# Minibinder variants against a DUF2771 domain-containing protein

A tryptophan is the only aromatic residue in this site on the target, a DUF2771 domain-containing protein from Actinomycetes. The surrounding surface combines aliphatic side chains on a helix and strands with largely polar loops.

Target sequence: MTAAFIRGKRRRAAAAVGAVTFGLVALSACDKPTPLATVTVGTNTVTTEAVCLDEGTKLDEAALTKCLSSKAPKTIKVKPGDKVRVGVEPKIADEGWIVATGGVQKTAQTKQTYTSLDGQSLFVNQQAQRMEKTTVLSVVTSDGVWNVKLELDND

Starting binder sequence: SYERILEAVRGLIEAARDFDGRLYRIVREAYREIRRRGLEDERVRKILRRAYKGVEALVERLRRAEQTPEVRRALRRAKIYNLQLFLYLRANQ

Co-folded model of the target and the binder:
């Protein structure tokens, strides 16, 4: 290690630089971020990574079910009448993606970088014939799932 | 939902055409039966489940094949459109 050759006031800076260098290397080697999906309602925005992303492993029926049921890392509130805007990075858009809530497809497949949805419709459970108070919005591609929890805010 | 599933099945027909003759016939039959009987018919759901499983096998085979442009295109089509079938079949068990 060449840090020993640094002297004077630059020694303190070199120690700090050395610590930053080690920290930078350690942080860079830990994780690779997934492409991001963003959900915007009015002035509120949440951005999240995939809960599942695997180009090398097939997403079979069991894996997809598990991914769709995975805990959403972020939550956003939706008032009646709000629009819910879903944005995705170009890498996600290029794959082709859909939006689902509660595991039910709500949009056609698109390769655009975002779509806008009527927020109230995302909480409709047609099977049970009721409006849910919470649901999970999923961005789904052939290789990944991004989950965001939506909470209906009737205040 | 009807239009989305018809589009998905049409895409699966194209994915299977040059790679799996048996699956190609199954997904073409599924397309015809949807148009004839509608999506709610139990016979249609049965053939869609059969198509879904056949496409899973096709995806696995294409993933291991030499990745020519034709294989990559079929693989992408098969994966995204079979996802749409999965969501439909799961929601309408």
């Amino acid at each position: 290690m060449t840090a020993a050759f640094i002297r004077g006031k630059r020694r303190r800076a070199a120690a700090a630089v050395g610590a930053v260098t080690f920290g930078l290397v350690a942080l860079s080697a830990c994780d690779k971020p997934t492409p991001l999906a963003t959900v915007t309602v009015g002035t509120n925005t949440v951005t999240t990574e995939a809960v599942c992303l695997d180009e090398g492993t097939k997403l079979d029926e069991a894996a997809l079910t598990k991914c769709l049921s995975s805990k959403a890392p972020k939550t956003i509130k939706v008032k009646p009448g709000d629009k819910v805007r879903v944005g995705v990075e170009p890498k996600i858009a290029d794959e082709g993606w859909i939006v689902a809530t509660g595991g039910v497809q709500k949009t056609a497949q698109t390769k655009q970088t975002y779509t806008s949805l009527d927020g109230q419709s995302l909480f409709v459970n047609q099977q049970a014939q009721r409006m849910e108070k919470t649901t999970v919005l999923s961005v789904v591609t052939s290789d990944g799932v991004w989950n965001v929890k939506l909470e209906l805010d009737n205040d | 939902s009807y239009e989305r599933i018809l589009e998905a099945v049409r895409g699966l027909i194209e994915a299977a055409r040059d790679f799996d003759g048996r699956l190609y016939r199954i997904v073409r039959e599924a397309y015809r039966e949807i148009r004839r009987r509608g999506l709610e018919d139990e016979r249609v759901r049965k053939i869609l489940r059969r198509a879904y499983k056949g496409v899973e096998a096709l995806v696995e085979r294409l993933r291991r094949a030499e990745q020519t442009p034709e294989v990559r295109r079929a693989l992408r089509r098969a994966k995204i459109y079979n996802l749409q079938l999965f969501l439909y079949l799961r929601a309408n068990q």

All structures and changes in binding described here come from computation, and none is an experimental observation. Each design is compared with the reference, meaning the best design up to that point. Mutations always refer to the binder.

## The middle of helix 4

The p.Leu83Ser design is predicted to be severely damaging. In the starting binder, Leu83 on helix 4 rests against target Leu64, Val140 and Thr141. Serine yields no reliable binding pose, probably because a small polar side chain covers this largely nonpolar patch poorly.

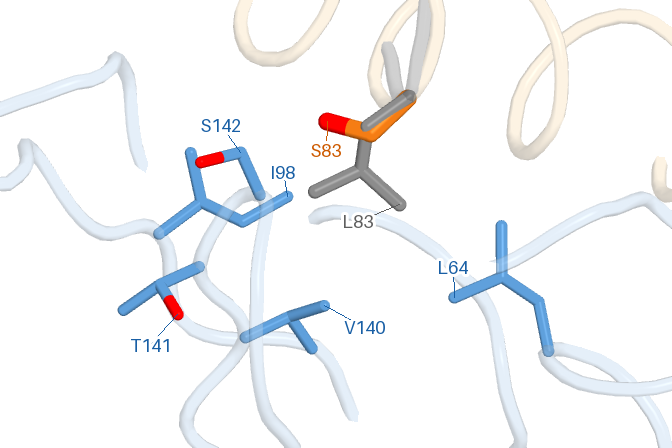
Close-up of p.Leu83Ser laid onto the reference pose, with the old side chain gray, the new one orange, and target residues including Leu64, Val140 and Thr141 blue. These views use one predicted model apiece and draw its polar contacts as dashes; the description keeps to bonds found in a majority of the models.

One turn along, p.Leu87Val is also predicted to be highly damaging. Leu87 only grazes target Leu68, Ile98, Gly103 and Gln105. With valine the binder sits differently, and this position meets target Glu61 and Leu64. Leucine's reach may help maintain the original arrangement.

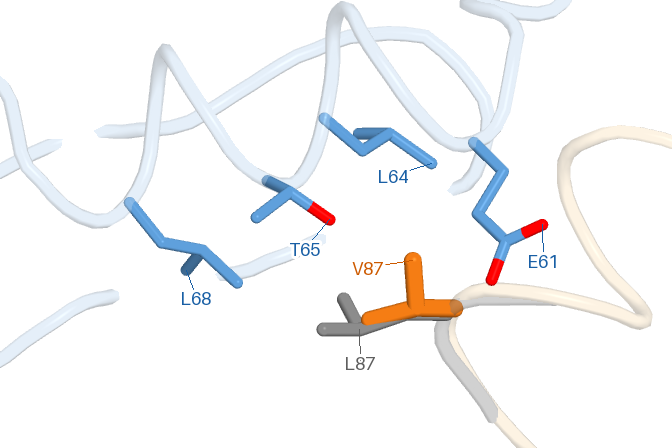
The p.Leu87Val site with target Glu61, Leu64, Thr65 and Leu68, the old binder laid onto the new pose.

For p.Phe86His, the predicted effect is strongly damaging. The phenyl ring lies against Glu61, Leu64 and Thr65 on a target helix, whereas the histidine variant cannot be placed with confidence. A smaller, more polar ring seems a poor substitute on this surface.

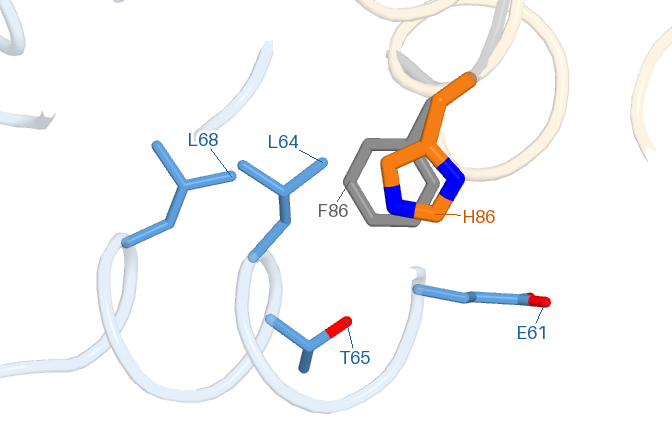
The p.Phe86His variant on the reference pose, beside target Glu61, Leu64, Thr65 and Leu68.

The p.Leu83Val design is predicted to be advantageous and becomes the reference. Valine keeps target Leu64 but gives up Val140 and Thr141, while binder Leu87 settles against target Gly103. Taken with the serine result, this suggests that position 83 needs a nonpolar side chain, and that a compact one lets its neighbours fit better.

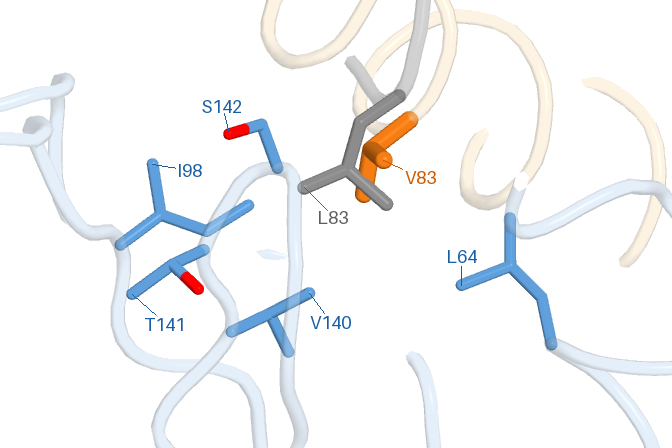
The p.Leu83Val site among target Leu64, Ile98, Val140, Thr141 and Ser142.

## The flanking turns of helix 4

The mutation p.Tyr81Gln is predicted to be very damaging. Tyr81 forms a hydrogen bond with target Gln109. Glutamine can also make hydrogen bonds, yet no dependable pose emerges, so the ring's bulk or rigidity may matter.

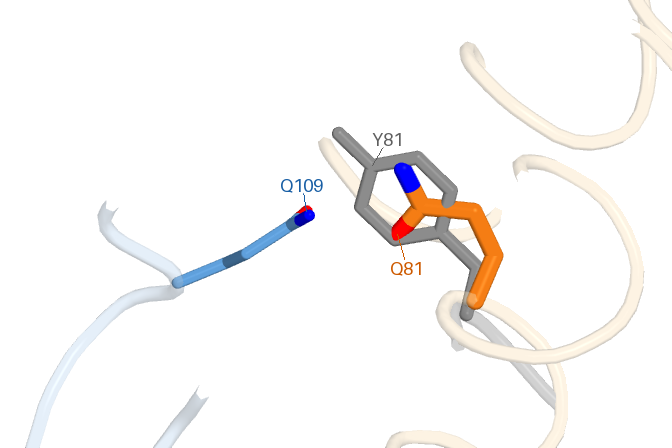
The p.Tyr81Gln site next to target Gln109.

Next door, p.Ile80His has a severely damaging predicted effect. Ile80 nestles against target Gln109, Thr141 and Ser142, and histidine leaves the binder's placement uncertain. Although those partners are polar, their carbon atoms probably fit a branched aliphatic group better than a flat, polar ring.

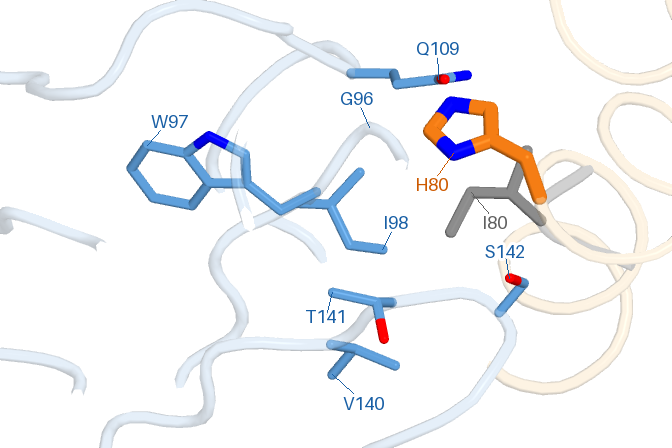
The p.Ile80His variant on the reference pose, with target residues including Trp97, Gln109, Thr141 and Ser142.

Toward the end of the helix, p.Arg90Leu is predicted to be highly damaging. Arg90 merely brushes target Thr65, Leu68 and Gly103, but leucine gives no convincing complex. Such light contacts do not explain so large a loss.

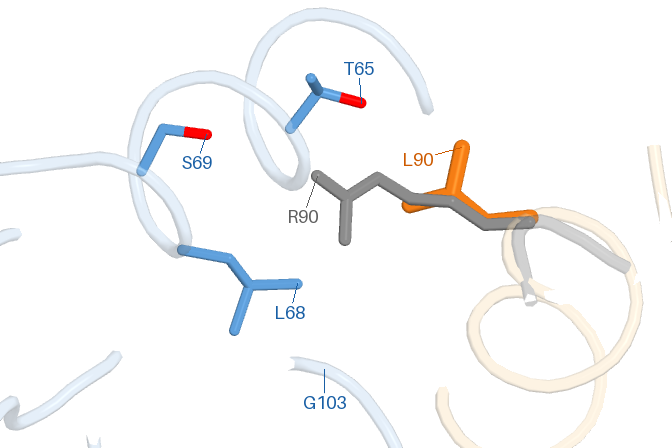
The p.Arg90Leu variant on the reference pose, near target Thr65, Leu68, Ser69 and Gly103.

## Helices 1 and 2 and the target loop around Gln105

On helix 2, p.Ile34Val is predicted to be tolerated, with essentially no change. Neither side chain makes lasting contact with the target. Binder Lys79 gains a hydrogen bond to the backbone of target Ser142 without evident benefit, and the reference keeps Ile34.

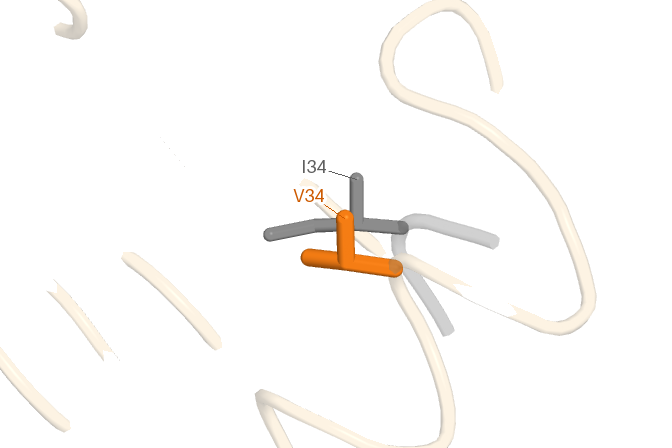
The p.Ile34Val site, with no target residue close enough to draw.

The charge reversal p.Arg4Glu on helix 1 is likewise predicted to be tolerated, and is not carried forward. Arg4 hydrogen-bonds to the backbone of target Gln105 and Lys106 and leans on Gln105 and Thr107. Glutamate instead touches Gln105 and Ala108 and bonds to the Ala108 backbone, while binder Glu60 gains a salt bridge with target Lys58. The exchanged contacts appear to balance.

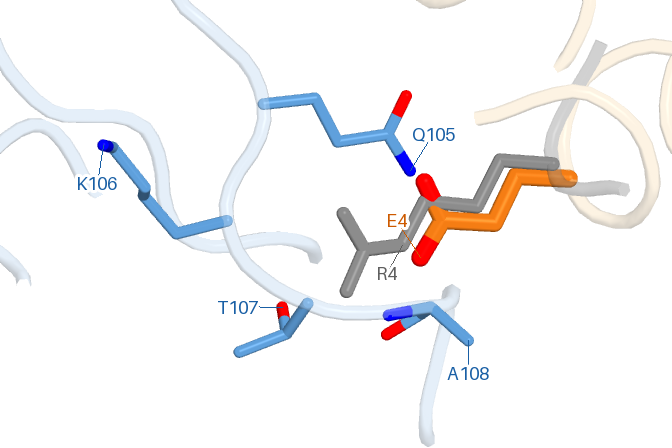
The p.Arg4Glu site beside target Gln105, Lys106, Thr107 and Ala108.

At the same position, p.Arg4Phe is predicted to be advantageous, and joins Val83 in the reference. Arginine's backbone hydrogen bonds disappear, but the ring lies along target Gln105, Lys106, Thr107 and Ala108. Broad coverage of this loop seems worth more than the polar contacts of either charged residue.

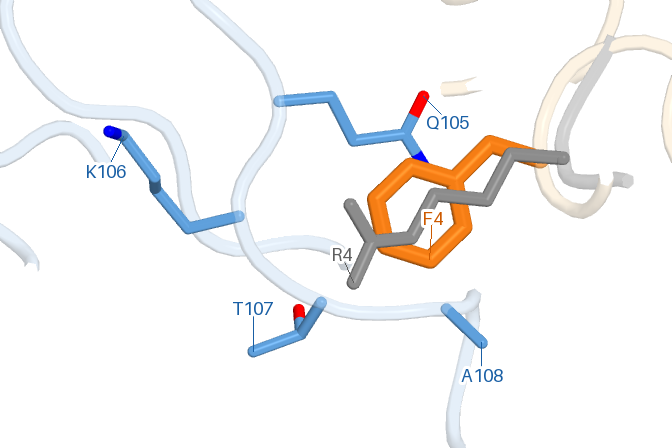
The p.Arg4Phe site with the target loop from Gln105 to Ala108.

## Helix 4 opposite target Gln109 and Thr65

The p.Tyr81Asp design is predicted to be strongly damaging. In this reference Tyr81 only skims target Gln109, yet aspartate leaves no well-defined pose. As with glutamine, loss of the aromatic ring may be responsible, perhaps through its support of the binder's own fold.

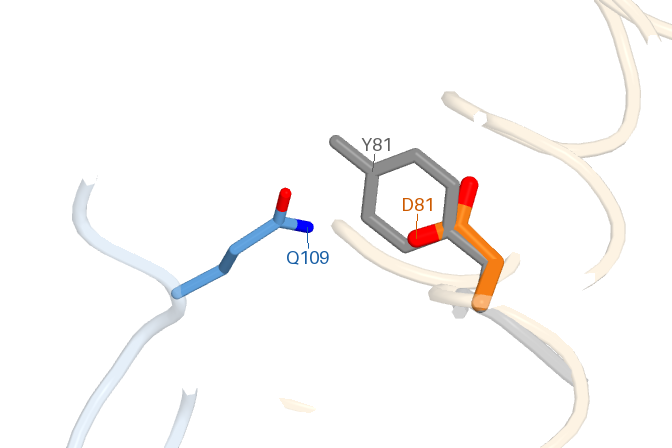
The p.Tyr81Asp variant on the reference pose, beside target Gln109.

With p.Arg90Val, the prediction is again severely damaging. Arg90 now has just a glancing contact with target Thr65, and the valine variant cannot be positioned reliably. Since leucine also fares badly, length or polarity may be needed here, though the contacts do not establish why.

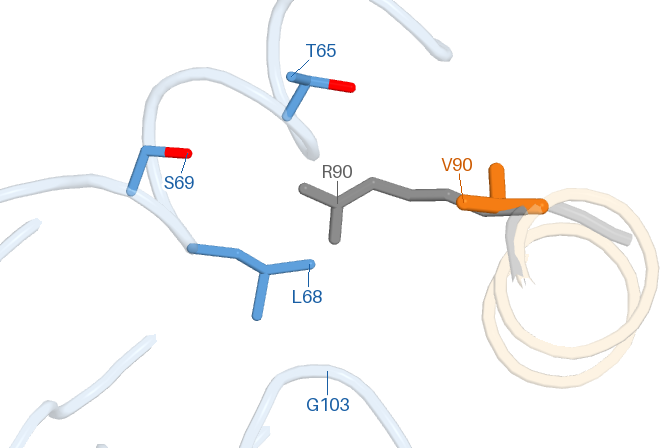
The p.Arg90Val variant on the reference pose, with target Thr65, Leu68, Ser69 and Gly103.

## Along the length of helix 4

Near the start of the helix, p.Arg76Phe is predicted to be advantageous and enters the reference. Arg76 hardly engages target Glu95 and Ser142, whereas phenylalanine sits against Glu95, Gly96 and Lys111. Binder Val59 and Lys79 both gain contact with target Lys58, Lys79 switches its salt bridge from target Asp143 to Glu95, and binder Val83 loses target Leu64. The gain may reflect the new contacts, the removal of a positive charge near Lys111, or both.

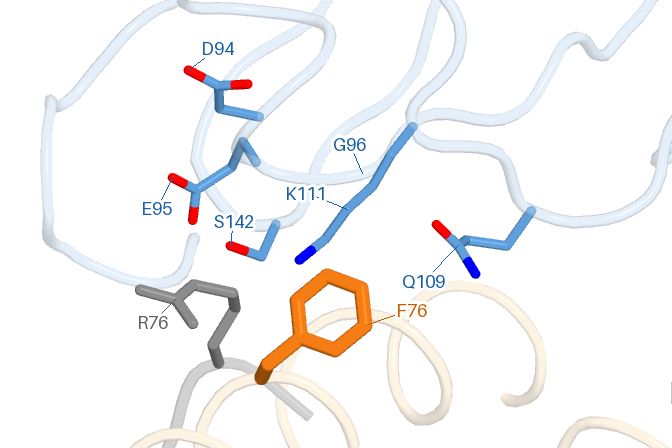
The p.Arg76Phe site with target residues including Glu95, Gly96, Lys111 and Ser142.

At the other end, p.Asn92Tyr is predicted to be tolerated, leaving the reference unchanged. Asn92 has no persistent target partner, and tyrosine scarcely reaches target Gln127. The position is probably too peripheral for a larger side chain to help.

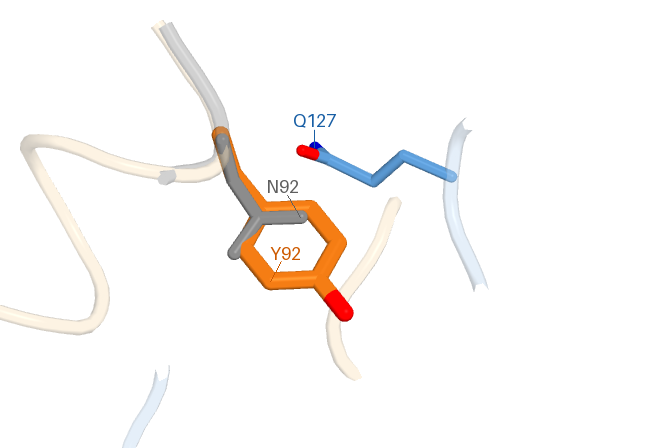
The p.Asn92Tyr site near target Gln127.

The p.Phe76Asp design is predicted to be tolerated, about level with the reference, so Phe76 stays. Aspartate trades the ring's contacts with target Glu95, Gly96 and Lys111 for a salt bridge to Lys111, and binder Lys79 loses its contact with target Lys58. Charge pairing apparently makes up for the lost packing.

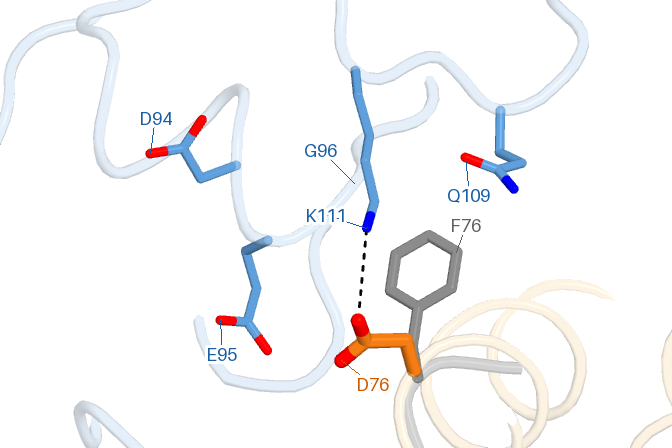
The p.Phe76Asp site among target Asp94, Glu95, Gly96, Gln109 and Lys111.

Made in the current reference, p.Leu87Val is predicted to be highly damaging. Leu87 here presses on target Ile98, and valine produces no trustworthy pose. The same result in two backgrounds suggests a need for leucine's length, although valine's lower helix propensity could contribute.

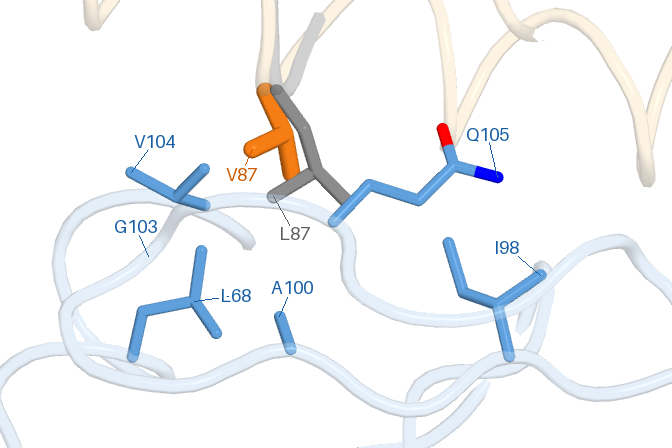
The p.Leu87Val variant on the reference pose, with target residues including Leu68, Ile98, Ala100 and Gln105.

The mutation p.Phe76Glu is predicted to be tolerated, with no clear difference, and is not retained. A salt bridge to target Lys111 again replaces the ring's contacts, while binder Gln84 loses touch with target Ile98. Phenylalanine, aspartate and glutamate all engage Lys111 and lack arginine's positive charge, which may explain their similar standing.

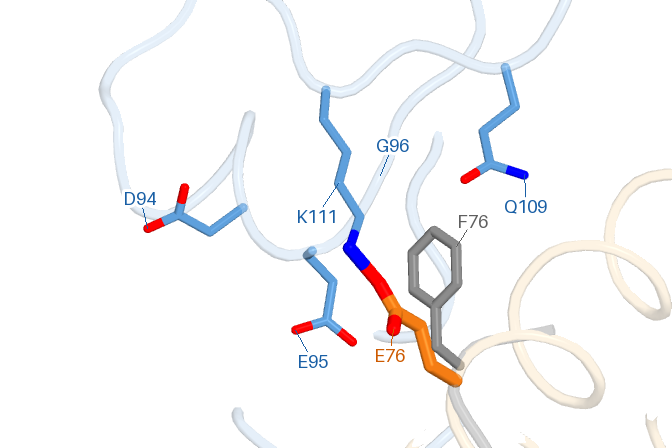
The p.Phe76Glu site beside target Asp94, Glu95, Gly96, Gln109 and Lys111.

## The whole interface

The best design combines p.Arg4Phe, p.Arg76Phe and p.Leu83Val. Together they are predicted to be highly advantageous over the start, and the interface is modelled with confidence.

Final binder sequence: SYEFILEAVRGLIEAARDFDGRLYRIVREAYREIRRRGLEDERVRKILRRAYKGVEALVERLRRAEQTPEVRRALFRAKIYNVQLFLYLRANQ

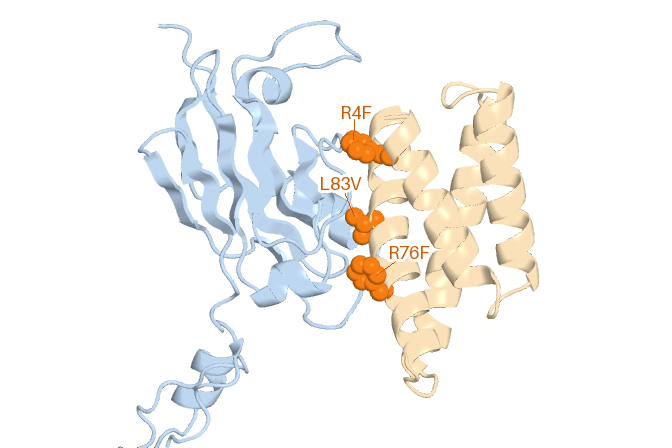
The final complex, with the target pale blue, the binder pale orange, and side chains that differ from the start as orange spheres.

The predictions favor an interface carried by nonpolar side chains on binder helix 4. Branched Ile80 meets target Gly96, Gln109 and Thr141, and compact Val83 meets target Val140 and Ser142. The Phe86 ring covers target Glu61, Leu64, Thr65 and Leu68, while Leu87 reaches target Ile98. Beside this core, they favor keeping aromatic Tyr81 against target Gln109 and long, polar Arg90, which in the final model hydrogen-bonds to target Ser69.

At the edges, the predicted preferences are an aromatic ring at binder position 4, lying along the target's Gln105 loop, and phenylalanine or an acidic residue at position 76, facing target Lys111. The predictions argue against polar replacements at binder positions 80, 83 and 86, shortening Leu87, removing the ring at 81, aliphatic residues at 90, and arginine at 76.